Engineer: The target is a bacterial transposase IS200-like domain-containing protein.

Target sequence: MTLKRTSHCVYEAKYHMVWCPKYRKKILIGEIQRRLKEIFQEIASQFSFEIEECVVAEDHVHILISFPPWYSVSKVVGILKSISGSIIFKEFPQIKRKLWAGHLWEEGYFFRTVGEQVTDDVIKKYIKHHSYSQEQLTLFNS

Starting minibinder: GEEERRRERRRRVERNMRIAEAGGREAVRRNPRPGMTEEDIEYRQYAYALQFLIGAADDPEEMAEAYREYRRMQEEAEQ

Backbone model:
């Protein structure tokens, strides 16, 4: 259990975050997989996020992360998705032939606080969140 | 004990798998996008279900089991 401090507050919350690529076939493997892990760490360094675990599988990203309390979860996910998508398309332009819609990531994401029990309320939020999450699409397309 | 914990984990994974499948279908039905083909719809349903299932796991062993079970189910549906 790790307490984290800023000049004005103490925080310890960690979040499980999961999202999927637009095309889950073999695009997120090999060099792209390695590079995505590095990119997420670079982003974390720039925005004062702390990534404890980062898994880039062929069809999903799973991140265990904490961040200062002035960031919302949706803002953090938006930053990670938007910047990583931009960098991957720049460094691997050949992918554009397979992703002609110009989106690396599928809309939506799942998250929960580490240690939170999966309950009916969590399930209802997940379903409702994906039904109304237009902010993620805006950040992802920016 | 250990064996009872393993059986309970398997039950949770099976329950969450059914919920994830149903939730994925519901999420796409509530928010259709113009021009989606059947393949696009299935892809989005899969993505939503997978996001929930992986994120809902309590530990790495549960994550791995959930992912394997979900992939097996998807392969059976393709037949």

All structures and changes in binding here are computed predictions, not experimental observations.

What does the binder replacement I54Q do?

Analyst: It underperforms the starting design by a wide margin in silico. I54, on helix 2, rests against the target's V18, H60 and H62, and with glutamine there is no reliable binding pose. A polar amide probably suits that patch less well than a hydrocarbon side chain. The start remains our template, the best design so far.

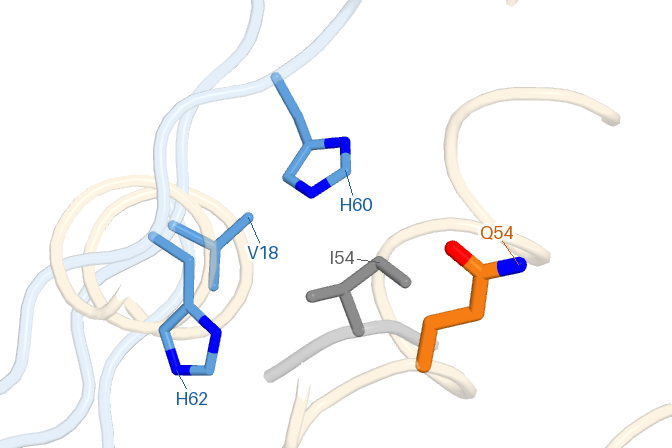
I54Q overlaid on the template's pose, with the old side chain gray, the new one orange and target residues V18, H60 and H62 blue. Each close-up shows one of several predicted models, with close polar atoms joined by dashes; the description keeps to bonds found in a majority of the models.

Engineer: What about A56T, on the same helix?

Analyst: This underperforms badly in silico. Alanine touches the target's V118 while its backbone hydrogen-bonds to the target's R112. The variant cannot be placed with confidence, perhaps because threonine branches right beside the backbone, an awkward shape at a helix end.

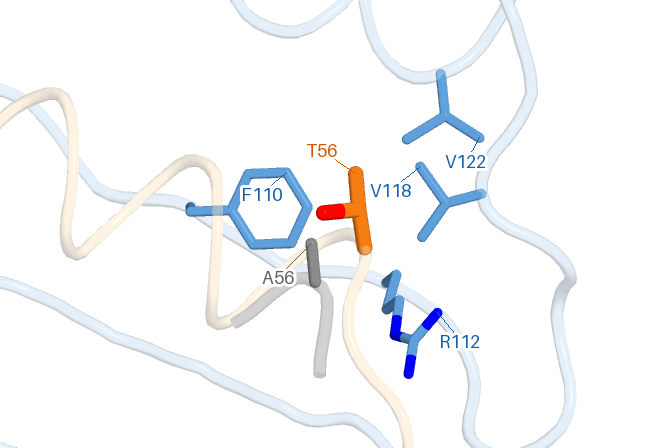
A56T overlaid near target residues F110, R112, V118 and V122.

Engineer: How does Y48D/Q51M fare?

Analyst: In silico, the pair greatly underperforms. On helix 2, Y48 lies against the target's Y126 and H130, and Q51 against its V18, W19, C20 and Y109. No dependable pose emerges. Losing either the aromatic ring or the amide could be responsible, and this round cannot separate them.

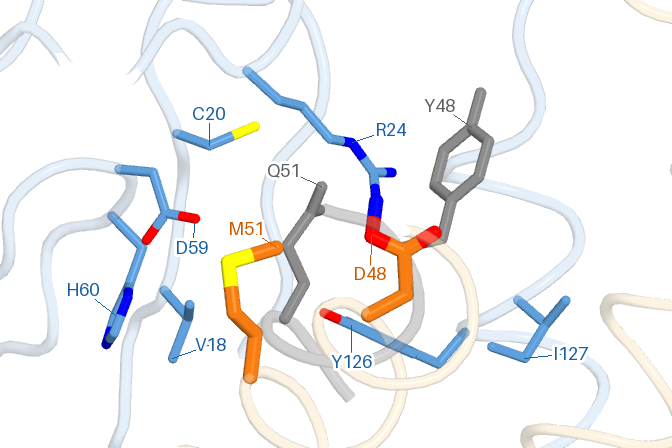
Y48D/Q51M with target residues including V18, C20 and Y126.

Engineer: And D58Q, in the loop after helix 2?

Analyst: It outperforms the template in silico. Aspartate's salt bridge to the target's R112 gives way to glutamine packing against the target's V118, and binder Y46 gains packing with the target's D59. The longer, neutral side chain seems to fit well enough to offset the lost charge pair. D58Q joins the template.

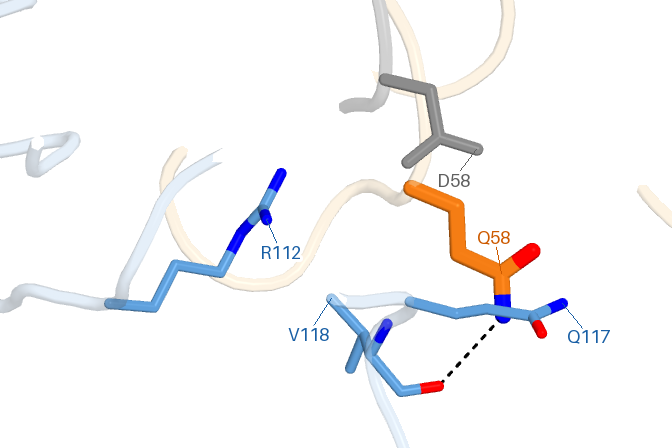
D58Q beside target residues R112, Q117 and V118.

Engineer: What happens with R15P on helix 1?

Analyst: The variant underperforms heavily in silico. Arginine only grazes the target's D120, I123 and F140, and proline makes no lasting contact. Such light contacts hardly explain the drop; more likely, proline distorts the helix.

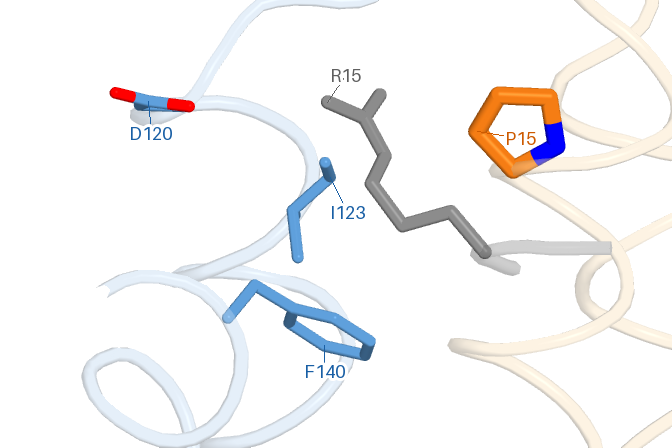
R15P near target residues D120, I123 and F140.

Engineer: How about G55Y?

Analyst: It underperforms severely in silico. The backbone of G55, on helix 2, hydrogen-bonds to the target's R112, and the tyrosine variant finds no convincing pose. Glycine probably permits a close approach that leaves no room for a ring.

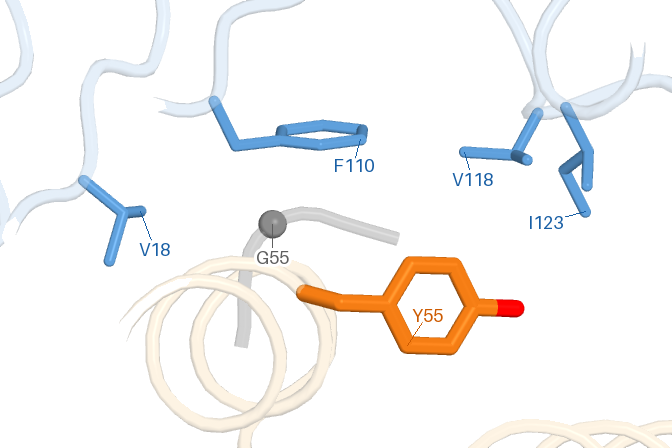
G55Y overlaid among target residues V18, F110, V118 and I123.

Engineer: What comes of D40V/A56Y, both on helix 2?

Analyst: Together they underperform by a long way in silico. D40 has no stable target contact, and A56 now just brushes the target's F110 and V118. The variant's placement is uncertain. A bulky, rigid tyrosine may crowd that spot, though valine could also weaken the helix.

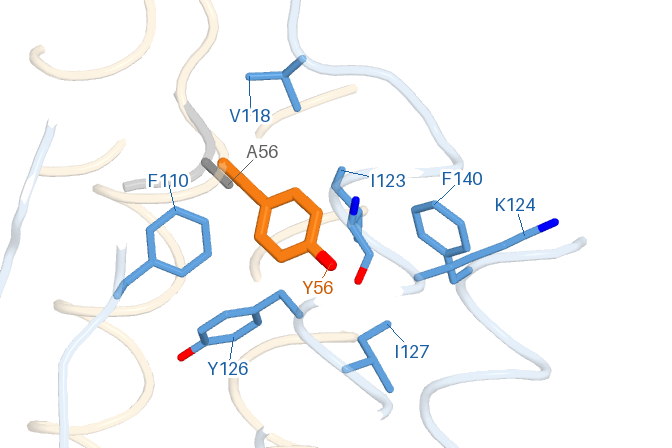
A56Y overlaid near target residues including F110, V118 and I123.

Engineer: And R44G?

Analyst: In silico it underperforms sharply, with no trustworthy pose. In this template R44 makes only glancing contact with the target's E106. Glycine may cost both a charge attraction and some of helix 2's stability.

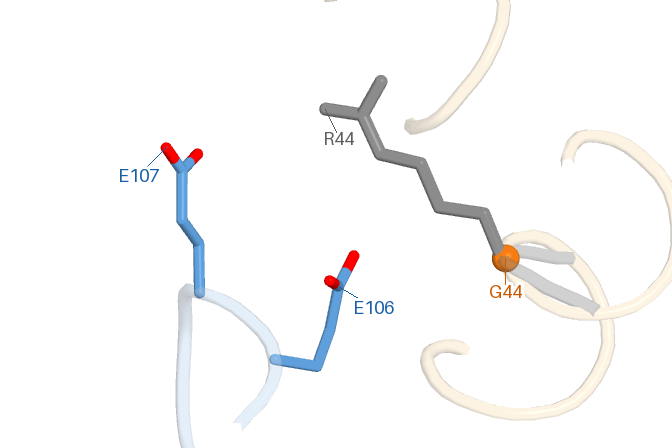
R44G overlaid beside target residues E106 and E107.

Engineer: What does N16E do on helix 1?

Analyst: It greatly underperforms in silico. Asparagine merely skims the target's I123, yet the glutamate variant has no settled pose. The contacts don't explain so large an effect, although a charge beside a hydrophobic residue may be costly.

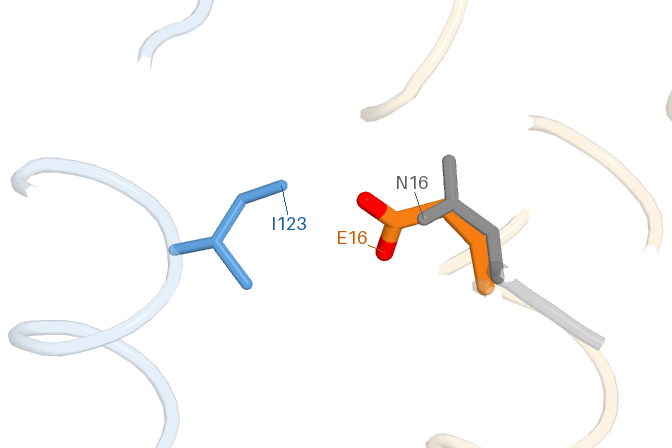
N16E overlaid next to target residue I123.

Engineer: How does R18F/F52W compare?

Analyst: That combination underperforms badly in silico. R18, on helix 1, scarcely reaches the target's L139, whereas F52, on helix 2, nestles among the target's F110, I123, Y126 and Y132. No clear binding arrangement survives. Tryptophan may be too large for that pocket, but R18F could contribute.

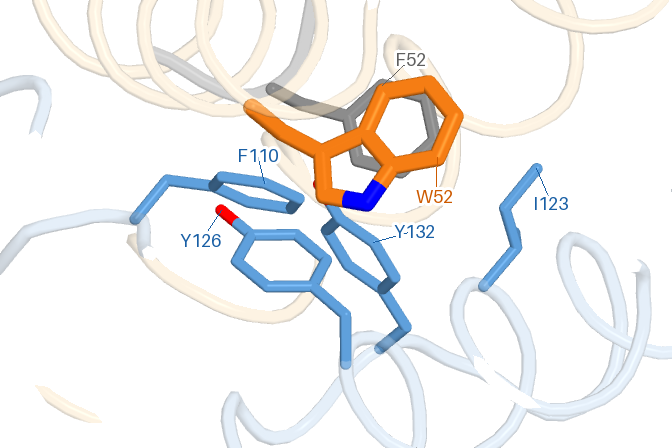
F52W overlaid among target residues F110, I123, Y126 and Y132.

Engineer: What about L50F/E75R?

Analyst: It underperforms the template by a large margin in silico. L50, on helix 2, fits against the target's C20, D59 and H60, while E75, on helix 3, has no regular target partner. The new pose is unreliable. Crowding by phenylalanine is plausible, but its effect is not separated from the charge reversal.

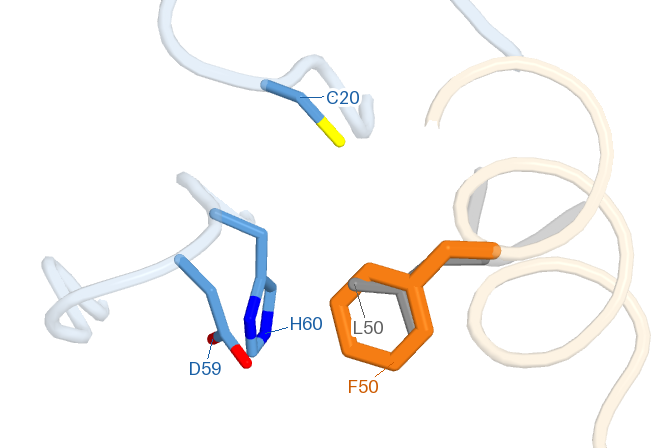
L50F with target residues C20, D59 and H60.

Engineer: And A27Y/M63R?

Analyst: This pair outperforms in silico and is carried into the template. Position 27, on helix 1, has no persistent target contact before or after. On helix 3, arginine keeps methionine's packing against the target's H62 but brings a positive charge near the target's R112. Binder Y46 also loses its packing with the target's D59. These contacts don't account for the gain, and neither replacement can be credited alone.

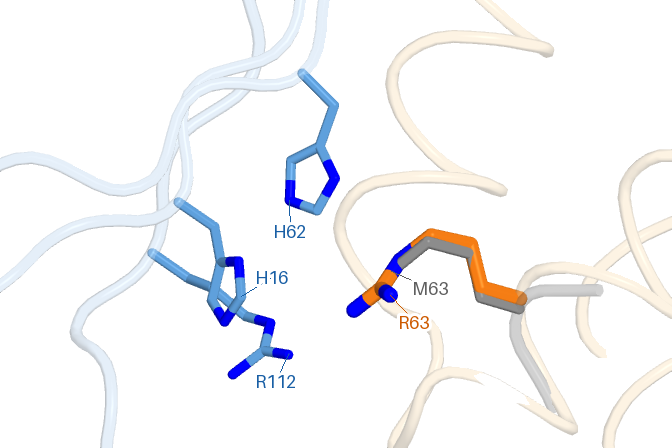
M63R beside target residues H16, H62 and R112.

Engineer: What is the result for A22E/A56M?

Analyst: In silico it outperforms the template and takes its place. Position 22, on helix 1, holds no steady contact either way. Where alanine lightly touches the target's F110, R112 and V118, methionine packs against its V118 and I123. Binder I19, Y27 and Y46 also gain packing with the target's D120, I127 and D59, respectively. A flexible, unbranched chain may reach this hydrophobic surface in a way threonine and tyrosine cannot, though A56M is not tested alone.

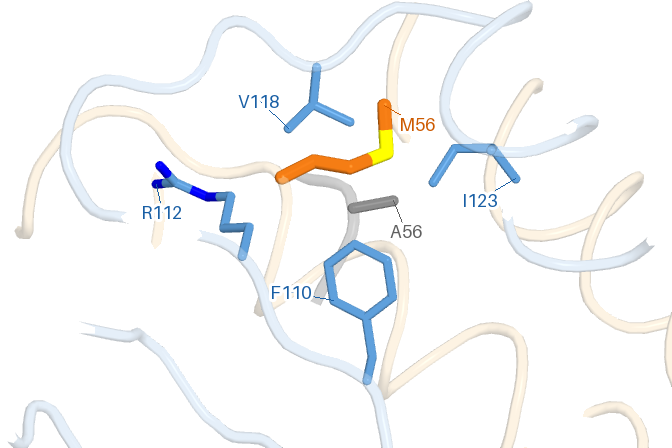
A56M among target residues F110, R112, V118 and I123.

Engineer: How does R30Y/N31L do?

Analyst: It underperforms heavily in silico. R30, on helix 1, brushes the target's I127, K128 and S131, and N31, in the following loop, packs against and hydrogen-bonds to that serine. The variant has no well-defined pose. Leucine's side chain cannot form such a bond, which may matter, as may the added ring.

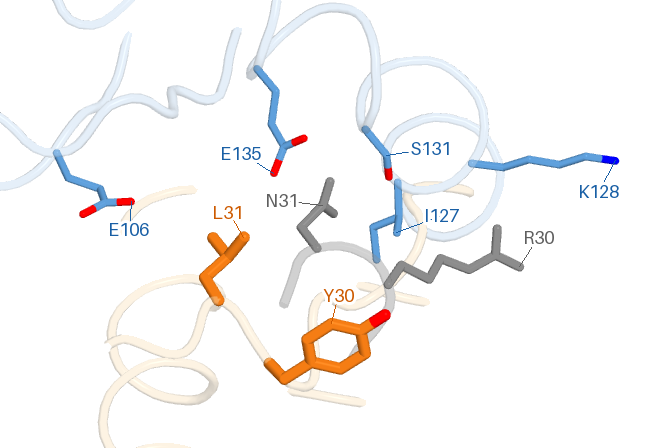
R30Y/N31L overlaid near target residues including I127, K128 and S131.

Engineer: What about Q51L/Y67R?

Analyst: The two underperform severely in silico, leaving no credible pose. Besides its packing, Q51 now hydrogen-bonds to the backbone of the target's Y109 and F110. Y67, on helix 3, hydrogen-bonds to the target's D59 and lies against D59 and H60. Leucine, like methionine earlier, lacks glutamine's amide, which suggests that group matters, but both rounds include a second replacement.

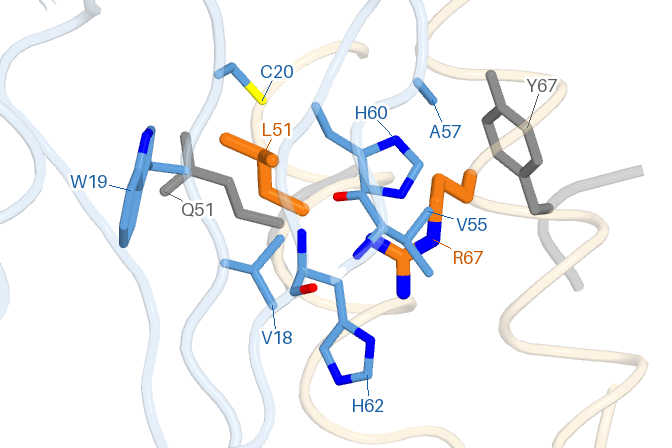
Q51L/Y67R overlaid near target residues including V18, W19, C20 and H60.

Engineer: And I54T?

Analyst: It underperforms in silico, plainly but not drastically. Of isoleucine's target contacts, threonine keeps H60 and loses V18 and H62. Taken with I54Q, this suggests the site needs hydrophobic bulk, which the smaller, more polar threonine only partly supplies.

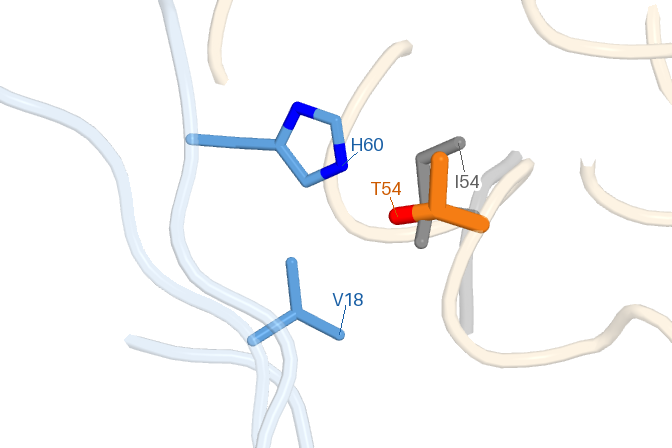
I54T with target residues V18 and H60, the old binder overlaid on the new pose.

Engineer: What happens with N31T/Y46E?

Analyst: In silico, the variant greatly underperforms. N31 loses its hydrogen bond and packing with the target's S131, and Y46, on helix 2, loses both with the target's D59. Neither new residue keeps a stable contact. The binder shifts, so its I19 leaves the target's D120 and I123, and its E26 leaves the target's I127. Repulsion between glutamate and the target's D59 is one possible cause, the altered loop another.

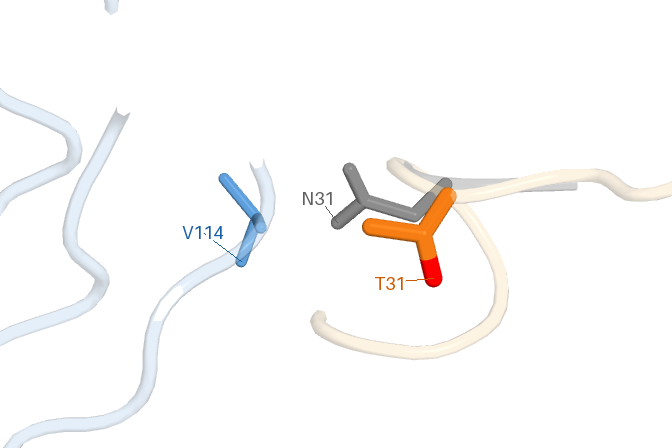
N31T with target residue V114, the old binder overlaid on the new pose.

Engineer: How does I19R/R33M fare?

Analyst: It underperforms by a wide margin in silico and cannot be positioned reliably. I19, on helix 1, sits against the target's D120 and I123. Loop residue R33 forms salt bridges with the target's E106 and E107, despite lying near its positive K22. Putting a charge into a packing site and removing one from an acidic patch could each hurt.

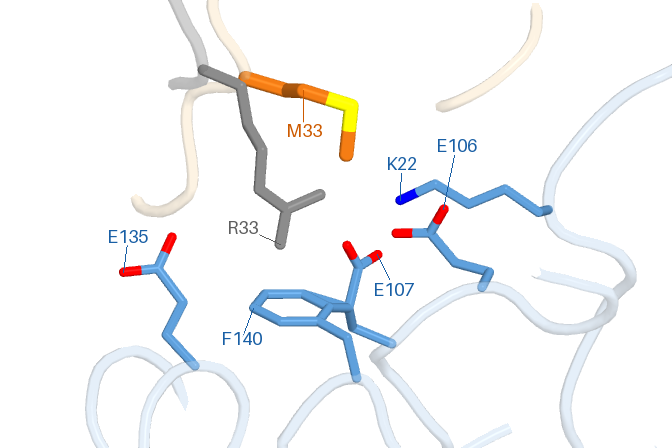
R33M overlaid near target residues including K22, E106 and E107.

Engineer: Which design ranks best overall?

Analyst: The template carrying A22E/A27Y/A56M/D58Q/M63R. It far outperforms the start in silico, and its interface is predicted with confidence.

Its sequence is: GEEERRRERRRRVERNMRIAEEGGREYVRRNPRPGMTEEDIEYRQYAYALQFLIGMAQDPEERAEAYREYRRMQEEAEQ

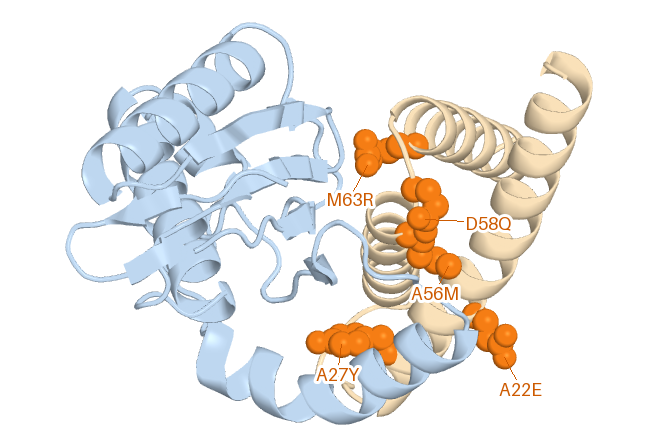
The whole final complex, with the target pale blue, the binder pale orange and side chains that differ from the start as orange spheres.

Engineer: What does this target want from a binder?

Analyst: The predictions favor a closely fitted helix 2 at the center. Binder F52 and a flexible M56 cover the hydrophobic surface around the target's F110, V118 and I123, with I19 alongside. Aliphatic L50 and I54 meet the target's H60 and its neighbors, and tiny G55 lets the backbone reach the target's R112.

They also favor well-placed polar groups. Binder Q51 offers an amide to the target's backbone, and N31 offers one to its S131. The binder's tyrosines combine packing with hydrogen bonds: Y43 at the target's P21, Y48 at its E106 and G108, and Y46 and Y67 at its D59. Binder R33, R44 and R71 pair with the target's acidic loops.

The predictions argue against polar residues at binder position 54, tyrosine at 55, threonine at 56, and helix-weakening choices such as proline at 15 or glycine at 44. Larger rings at 50, 52 and 56, and losing the amides at 31 and 51, also look unfavorable, though that evidence comes only from paired replacements.